The target is a MobA/MobL protein domain-containing protein from Hyphomicrobiales, possibly a single domain of it.

Target sequence: MVAMAAYRAGQRLTDERRGIDVDFRRRRGVVHAEILAPEGSADWLLDRETLWNGVERMETRRDAQLAREINMALPYELNADEQLALVRSFVLEQFVSLGMVADIAIHAPVIEKWDDPRNFHAHVLLTMR

Starting nanobody, numbered sequentially rather than by an antibody scheme: QVQLVESGGGLVQAGDSLRLSCAASGRTDDILAMGWFRQAPGKERERVASITTLWDVTDYADSVKGRFTISRDNAKRTLYLQMNTLKPEDTAVYYCAAADRELIDYWGQGTQVTVSS

Computed backbone of the complex, before any changes:
């Protein structure tokens, strides 16, 4: 889970269970990363490294599903603020309202070979609660 | 329906800086990506840098990373290329390009950049 969270957010995190650092800061196109948690949640839930290391520590099975992932295409017709609002609203209403903690990341196209500039996505990692 | 006009090219010495400008006019609200390309004599046109109009995501060819900076001024509908530490191999005609949401490409006429040693 820690490596998946680092990859989606384009960040460097320490994987405490494995004793290694995973570093995806070179990943481009990650334009936003944010943790959404239920109102009144402990502050450590809002720290990506602490959250996902904590989730891994609470599960003892090797094959257990520790999180659920949702990938969403975003309308290119929306501006950046509208895309962010859409993702936040959807995640708060559909998942955080049920007590889940959500780690969201917005990925925008990186135009390397003058390819299609319309492919925007949001990745959402959810605790299994 | 989009016109692109480049300016700022010229003759400079190696190590110098230049700033290219590209003025966009017409139906610019539909543009999703802009970029700079260059073509040296006898070579294929290559992408130099790109920027998206949403989130301003940039990308650079390896040969110019750390030396060139793409930017835009949305209010003036202008794209820029700041070229620092110029080398003779940067000599080319530089083209401004834009792509709209229907994937139609628009090109400027080009501006010559010549870097002497």
């Amino acid at each position: 889970m820690v490596a998946m969270a680092a990859y989606r957010a384009g960040q460097r995190l320490t994987d405490e269970r494995r004793g290694i650092d995973v570093d995806f800061r070179r990943r481009r196109g990650v334009v936003h990363a944010e943790i959404l948690a239920p109102e009144g949640s402990a502050d450590w839930l809002l720290d990506r490294e602490t959250l996902w290391n904590g989730v891994e520590r609470m599960e003892t099975r090797r094959d257990a599903q520790l999180a659920r992932e949702i990938n969403m295409a975003l309308p290119y017709e929306l501006n950046a603020d509208e895309q962010l609002a859409l993702v936040r609203s959807f995640v708060l209403e559909q998942f955080v309202s049920l007590g889940m903690v959500a780690d969201i990341a917005i990925h925008a196209p990186v135009i390397e070979k003058w390819d299609d500039p319309r492919n925007f996505h949001a990745h959402v990692l959810l605790t299994m609660r | 329906q989009v016109q692109l006009v480049e300016s700022g090219g010229g003759l400079v010495q190696a190590g110098d800086s230049l700033r290219l400008s590209c003025a966009a006019s017409g139906r610019t609200d539909d543009i999703l990506a802009m970029g700079w390309f260059r073509q040296a004599p006898g070579k294929e046109r290559e992408r130099v840098a790109s920027i998206t109009t949403l989130w301003d995501v940039t990308d650079y060819a390896d040969s110019v990373k750390g030396r060139f900076t793409i930017s835009r001024d949305n209010a003036k509908r202008t794209l820029y290329l700041q070229m620092n530490t110029l080398k003779p191999e940067d000599t080319a005609v530089y083209y401004c390009a834009a792509a709209d949401r229907e994937l139609i490409d628009y090109w400027g006429q080009g501006t010559q950049v010549t870097v002497s040693s």

All structures and effects on binding described here come from computation, not from measurement.

The first mutant carries D105T in the nanobody's CDR3, where Asp105 hydrogen-bonds to Trp114 in a target loop. The mutation is predicted to leave binding essentially unchanged. Threonine keeps the hydrogen bond and adds some contact with the tryptophan, so a polar partner seems to serve here with or without a charge. The starting design remains the current lead.

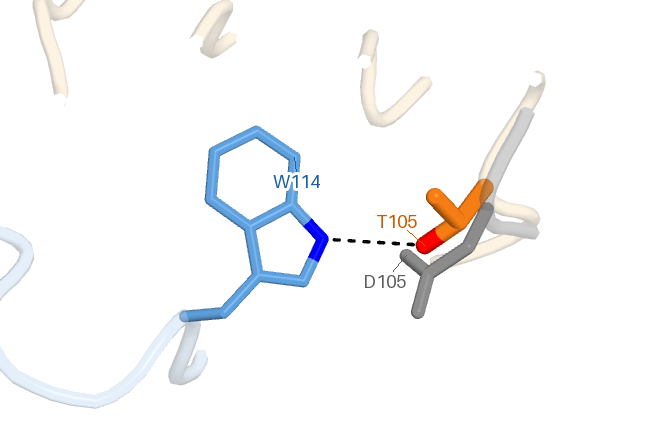
D105T beside the target's Trp114, with the old side chain in gray, the new one in orange and target residues in blue. Each close-up shows one of several predicted models, with close polar atoms joined by dashes; some don't hold up in repeat predictions, and the text doesn't count them.

Next, S50T in CDR2 is paired with R101K in CDR3. Ser50 lies against the target's Ile111 and hydrogen-bonds to its backbone, while Arg101 rests on the target's Tyr76 and makes a backbone hydrogen bond to its Arg118. The pair is predicted to strengthen binding, and this mutant becomes the current lead. Lysine preserves the arginine's contacts, and threonine preserves the serine's while also reaching the target's Trp114. Its extra methyl group may fill a small gap, though the two mutations cannot be judged separately.

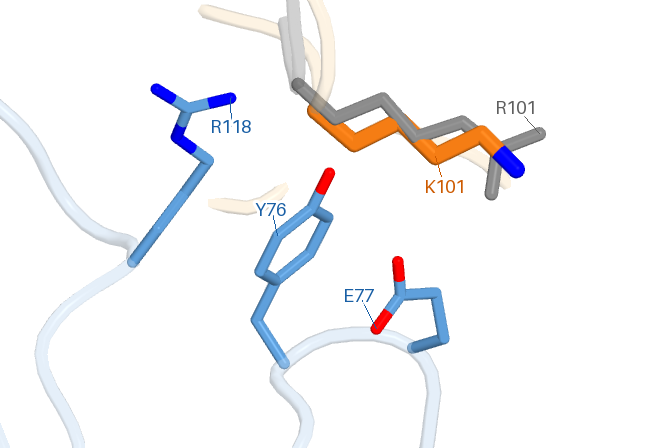
R101K with the target's Tyr76, Glu77 and Arg118.

W55M in CDR2 comes with A97I in CDR3. Trp55 nestles among the target's Val31, His32, Ala80, Ile106, Ala108 and Phe120 and hydrogen-bonds to Gln83; the binder's Ala97 touches the target's Trp114. This mutant is predicted to destabilize the complex severely, and no reliable binding mode emerges. Methionine has neither the broad face nor the NH donor of an indole, and isoleucine may crowd a spot that suits alanine. Either could be responsible.

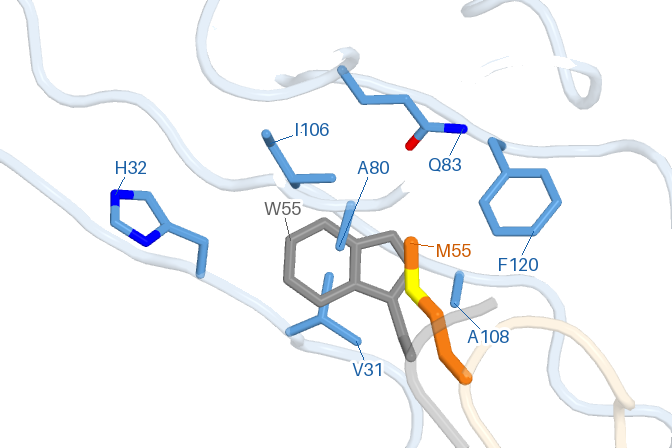
W55M with the target's Val31, His32, Ala80, Gln83, Ile106, Ala108 and Phe120.

D59N alters a CDR2 aspartate that forms a salt bridge with the target's Arg28, touches Val110 and sits close to the like-charged Glu112. The mutation is expected to hurt. Asparagine still contacts Val110 and hydrogen-bonds to both Arg28 and the backbone of the target's Ile111, but the ion pair is gone. Attraction to the arginine apparently outweighs any repulsion from the glutamate, so the current lead keeps Asp59.

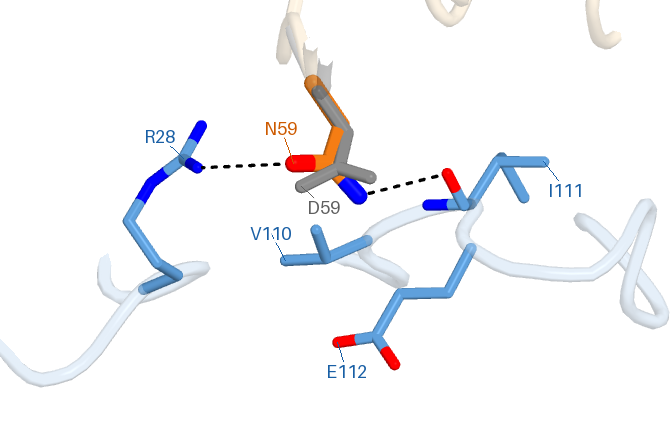
D59N with the target's Arg28, Val110, Ile111 and Glu112.

L54N and W55F change neighboring CDR2 residues. Leu54 leans on the target's Asn79 and Phe120, and Trp55 fills the adjoining hydrophobic site, bonded to the target's Gln83. Together they are predicted to weaken binding drastically, leaving the nanobody without a dependable placement. Phenylalanine is aromatic but smaller and cannot make that hydrogen bond, while asparagine puts a polar amide where leucine met a ring. Both are plausible costs.

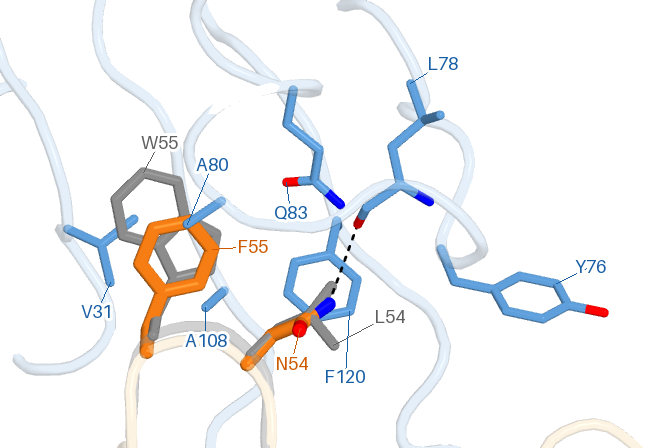
W55F and L54N near the target's Val31, Ala80, Gln83, Ala108 and Phe120.

Another mutant combines G35R in CDR1 with T50S. Gly35 only grazes the target's Trp114, and Thr50 contacts that ring as well as the target's Ile111, whose backbone it hydrogen-bonds. The combination is expected to hurt badly, and the complex cannot be modelled with any assurance. Serine at 50 was compatible with binding in the starting model, so suspicion falls on fitting an arginine into a glycine's space, although that mutation is not tested alone.

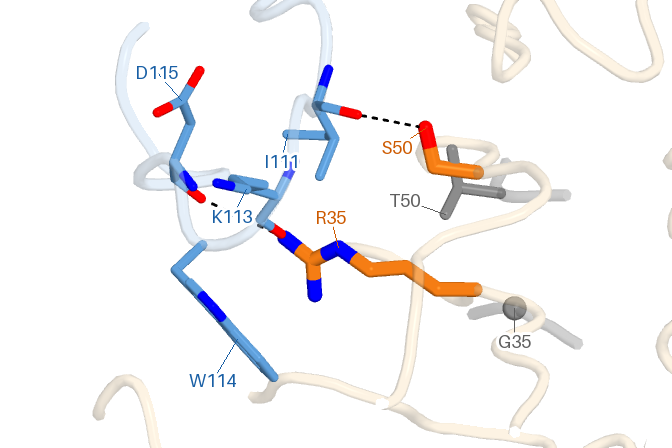
T50S and G35R with the target's Ile111, Lys113, Trp114 and Asp115.

D59I replaces the salt-bridge partner of the target's Arg28, and A98T replaces a CDR3 alanine at the very edge of the target's Trp114. This pairing is predicted to diminish binding sharply, with no trustworthy docked structure. Isoleucine offers the arginine neither charge nor hydrogen bonds, which fits the setback with asparagine at 59. The branched threonine may add a disturbance of its own at the base of CDR3.

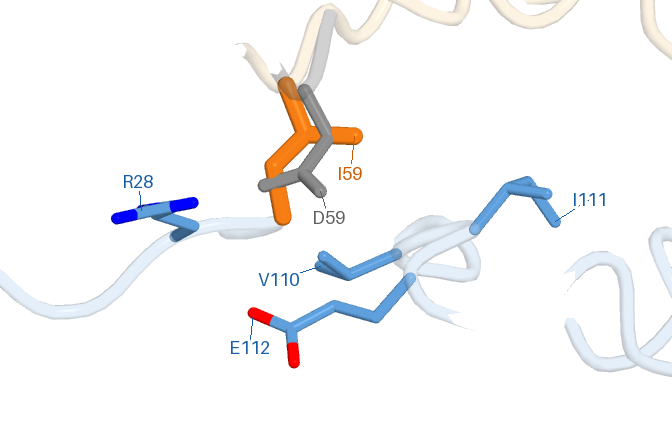
D59I with the target's Arg28, Val110, Ile111 and Glu112.

G35Q and L54Y enlarge the glycine that skirts the target's Trp114 and the leucine that meets its Asn79 and Phe120. The mutant is predicted to destabilize the complex greatly, and the nanobody's position becomes uncertain. Tyrosine may be too large for the leucine's niche, or position 35 may lack room for a long side chain, as the arginine mutant also hinted.

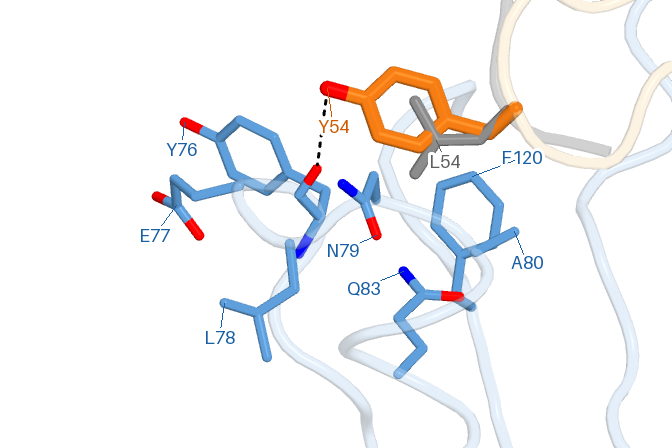
L54Y with the target's Tyr76, Leu78, Asn79, Ala80, Gln83 and Phe120.

L32P in CDR1 is combined with T52N in CDR2. Leu32 sits against the target's Tyr76, Pro117 and Arg118, and Thr52 against its Ile111. These mutations are predicted to weaken binding severely, and no convincing complex forms. Proline shortens the hydrophobic reach and constrains the CDR1 backbone, while asparagine gives up threonine's methyl group beside a nonpolar partner. Their shares of the damage are unknown.

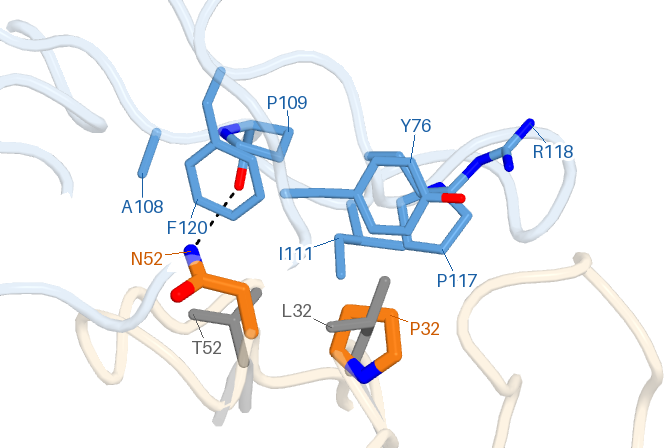
T52N and L32P near the target's Tyr76, Ile111, Pro117 and Arg118.

K101P changes the CDR3 lysine that lies on the target's Tyr76 and hydrogen-bonds through its backbone to the target's Arg118. It is expected to hurt a great deal. Proline nevertheless retains both interactions, and the visible loss is nearby, where the binder's Leu103 parts from the target's Pro117. The contacts hardly explain so large an effect, but proline may restrict a loop shape that arginine and lysine both allow.

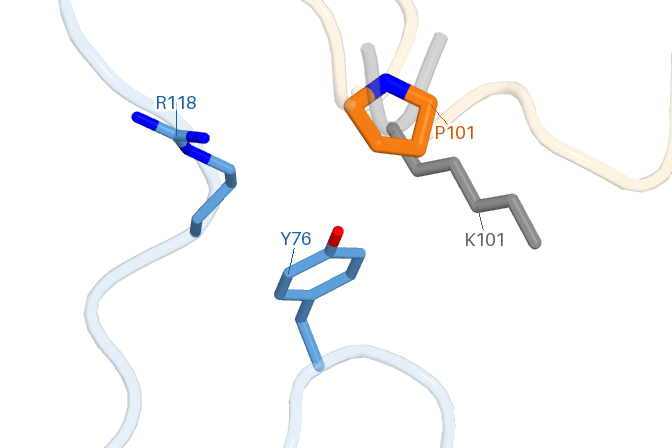
K101P with the target's Tyr76 and Arg118.

D59N returns, now with K101Q, neutralizing both the aspartate paired with the target's Arg28 and the lysine beside its Tyr76. The double mutant is predicted to diminish binding heavily and yields no credible arrangement of the two proteins. Since D59N alone was less damaging, glutamine at 101 probably adds a penalty, at least in this background. The lysine has no modelled salt bridge to lose, so the reason is unclear.

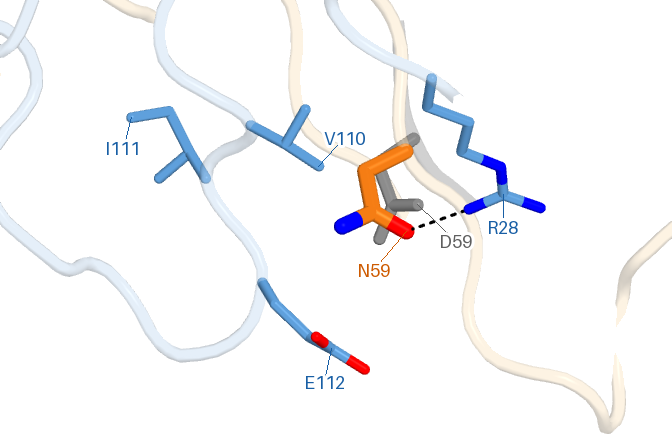
D59N with the target's Arg28, Val110, Ile111 and Glu112.

L54I swaps the leucine facing the target's Asn79 and Phe120 for its isomer. The mutation is predicted to boost binding and is carried into the current lead. Isoleucine holds both contacts and also reaches Ala80 on a target helix. With size and hydrophobicity essentially constant, the gain probably comes from shape, the branch nearer the backbone fitting this niche more closely.

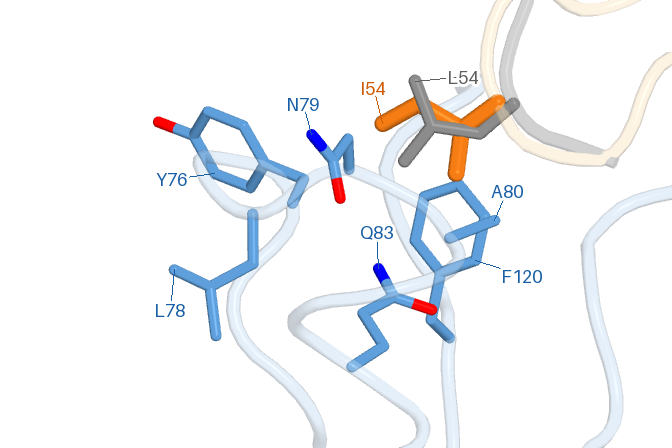
L54I with the target's Tyr76, Leu78, Asn79, Ala80, Gln83 and Phe120.

L32N is tried with T50A. The binder's Leu32 contacts the target's Tyr76, Pro117 and Arg118, while Thr50 touches the target's Ile111 and Trp114 and bonds to the Ile111 backbone. The pair is predicted to destabilize the complex profoundly, leaving no well-defined binding mode. Asparagine is a polar substitute in a largely nonpolar contact, and alanine loses both threonine's hydroxyl and its branch, so either site could be at fault.

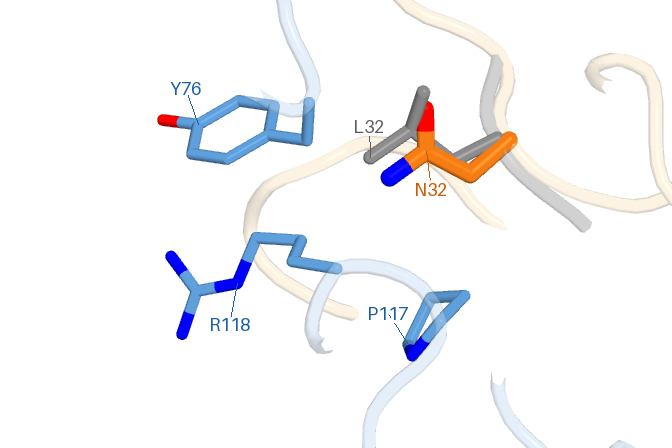
L32N with the target's Tyr76, Pro117 and Arg118.

V57W in CDR2 and A99M in CDR3 enlarge a valine that touches only the target's Val110 and an alanine that touches only its Trp114. Together they are predicted to strengthen binding, giving a new current lead. Trp57 spreads over the target's Arg28, Gly29, Val31, Ala108 and Val110, and Met99 extends along its Trp114, Asp115 and Pro117.

The surroundings adjust too. The binder's Ile54 gains the target's Tyr76, and Trp55 trades the target's Ala108 for Leu84. The binder's Thr50 loses its hydrogen bond, Thr52 leaves the target's Ile111, and framework Arg47 ends up near the target's like-charged Arg28. The added buried surface presumably outweighs these costs, though this mutant cannot show which side chain matters more.

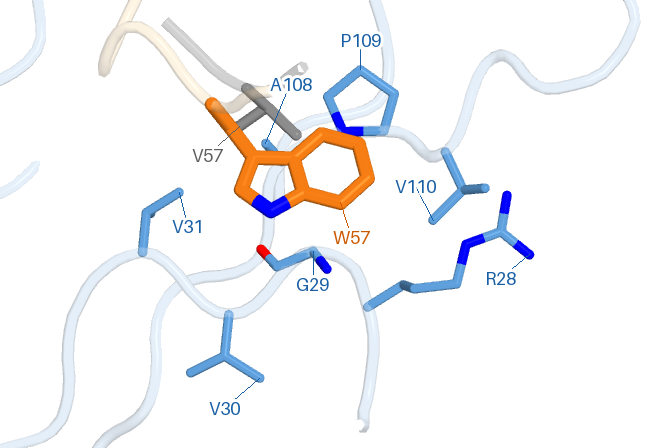
V57W with the target's Arg28, Gly29, Val31, Ala108 and Val110.

K101L and L103K exchange two CDR3 side chains: the lysine on the target's Tyr76 and the leucine on its Asp116, Pro117 and Arg118. The exchange is expected to hurt severely, and the docking becomes unreliable. A lysine at 103 might have paired with Asp116, but it would also bring positive charge near Arg118 and replace a compact hydrophobic contact. Losing the lysine at 101 may matter as well.

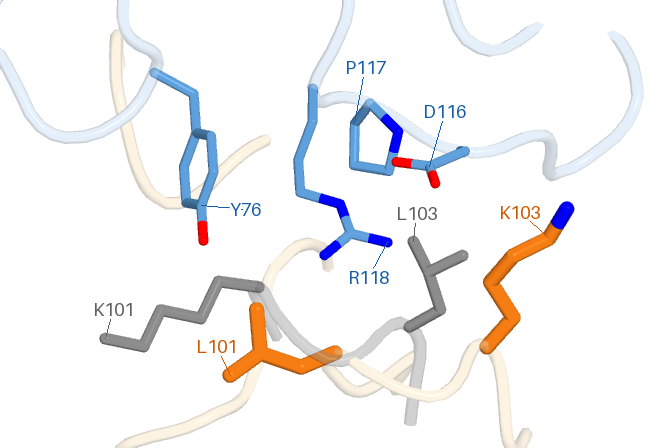
L103K and K101L with the target's Tyr76, Asp116, Pro117 and Arg118.

T50V and W57D alter the threonine touching the target's Ile111 and Trp114 and the tryptophan covering its Arg28, Gly29, Val31, Ala108 and Val110. This mutant is predicted to weaken binding greatly. Val50 keeps only Trp114, and Asp57 keeps only Val31, making no salt bridge with Arg28. The binder's Asp59 gains contact with that arginine, but Arg47 loses its packing against the target's Glu112 and Trp55 loses the target's Leu84. A charge on this mostly nonpolar patch is a likely cost, possibly compounded by the missing hydroxyl at 50.

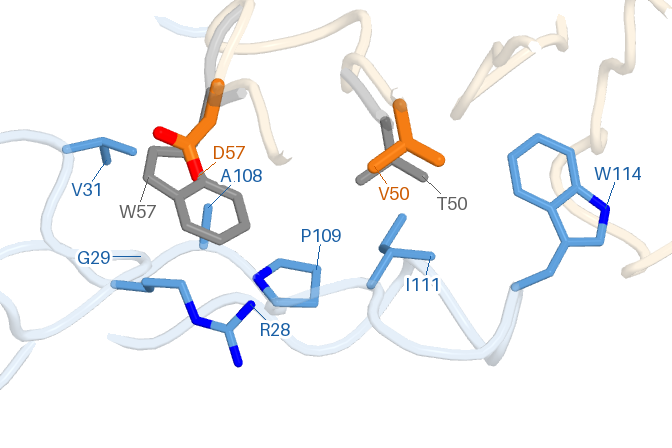
W57D and T50V near the target's Arg28, Val31, Ala108, Ile111 and Trp114.

A97R and A98P replace adjacent CDR3 alanines, the first touching the target's Trp114 and the second just brushing it. The mutations are predicted to diminish binding. Both new residues relate to the tryptophan much as before, but other contacts shift. The binder's Met99, Asp100 and Lys101 pick up the target's Ile111, Pro117 and Trp114, respectively, while Ala33 and Thr50 lose Trp114 and Thr50 also loses Ile111. The altered CDR3 seems to gain its contacts at the expense of the other loops.

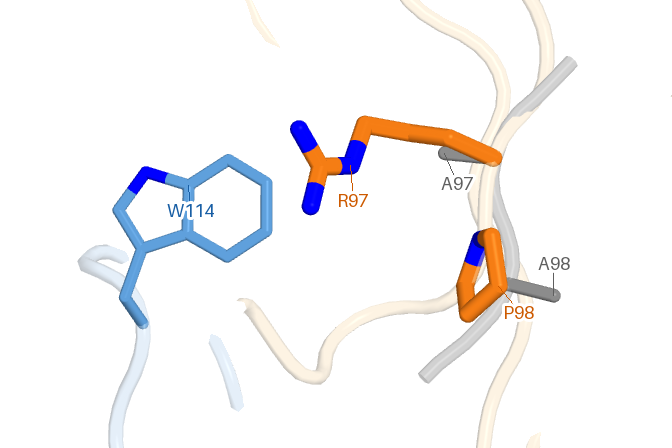
A97R and A98P with the target's Trp114.

M34L changes a CDR1 methionine with only marginal contact to the target's Trp114, and W57V removes the indole spanning the target's surface from Arg28 to Val110. Binding is predicted to stay about the same, so the current lead stands. Leu34 remains peripheral, and Val57 touches only Val110. The binder's Thr50 regains its hydrogen bond, Thr52 returns to the target's Ile111, Trp55 moves from the target's Leu84 back to Ala108, and Arg47 is no longer close to the target's Arg28. These recoveries may offset the lost surface. Met99 may therefore account for much of the earlier gain, although M34L clouds the comparison.

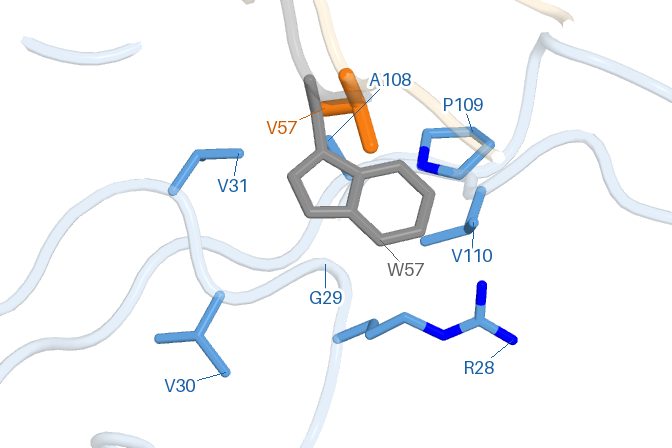
W57V with the target's Arg28, Gly29, Val31, Ala108 and Val110.

The best design overall carries S50T, L54I, V57W, A99M and R101K. It is predicted to bind far more strongly than the starting nanobody, and its interface is modelled with confidence.

Its sequence is: QVQLVESGGGLVQAGDSLRLSCAASGRTDDILAMGWFRQAPGKERERVATITTIWDWTDYADSVKGRFTISRDNAKRTLYLQMNTLKPEDTAVYYCAAMDKELIDYWGQGTQVTVSS

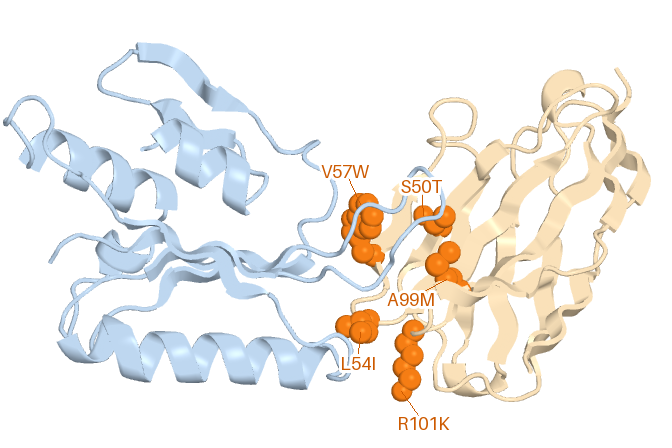
The final complex, with the target in pale blue, the binder in pale orange and side chains that differ from the start as orange spheres.

The predictions favor a binder that grips two largely nonpolar features of this target. One is the site formed by the target's Val31, His32, Ala80, Leu84, Ile106 and Phe120. It suits a tryptophan at binder position 55, hydrogen-bonded to the target's Gln83, with a branched aliphatic residue at 54, preferably isoleucine. The other is the target loop bearing Trp114 and Pro117. The binder surrounds that tryptophan with Ala33, Phe37, Thr50, Ala97 and the longer Met99, adds a hydrogen-bonding residue at 105, and meets the proline with leucines at 32 and 103.

Around these, the predictions favor an aspartate at binder position 59 to pair with the target's Arg28, a lysine at 101 against the target's Tyr76, and a hydrophobic residue at 57, where valine and tryptophan both appear workable. The clearest things to avoid are neutralizing position 59 and putting proline at 101. Evidence from double mutants also argues, less directly, against shrinking Trp55, adding long side chains at 35, crowding 97 and 98, and placing polar or charged groups at 32, 54, 57 or 103.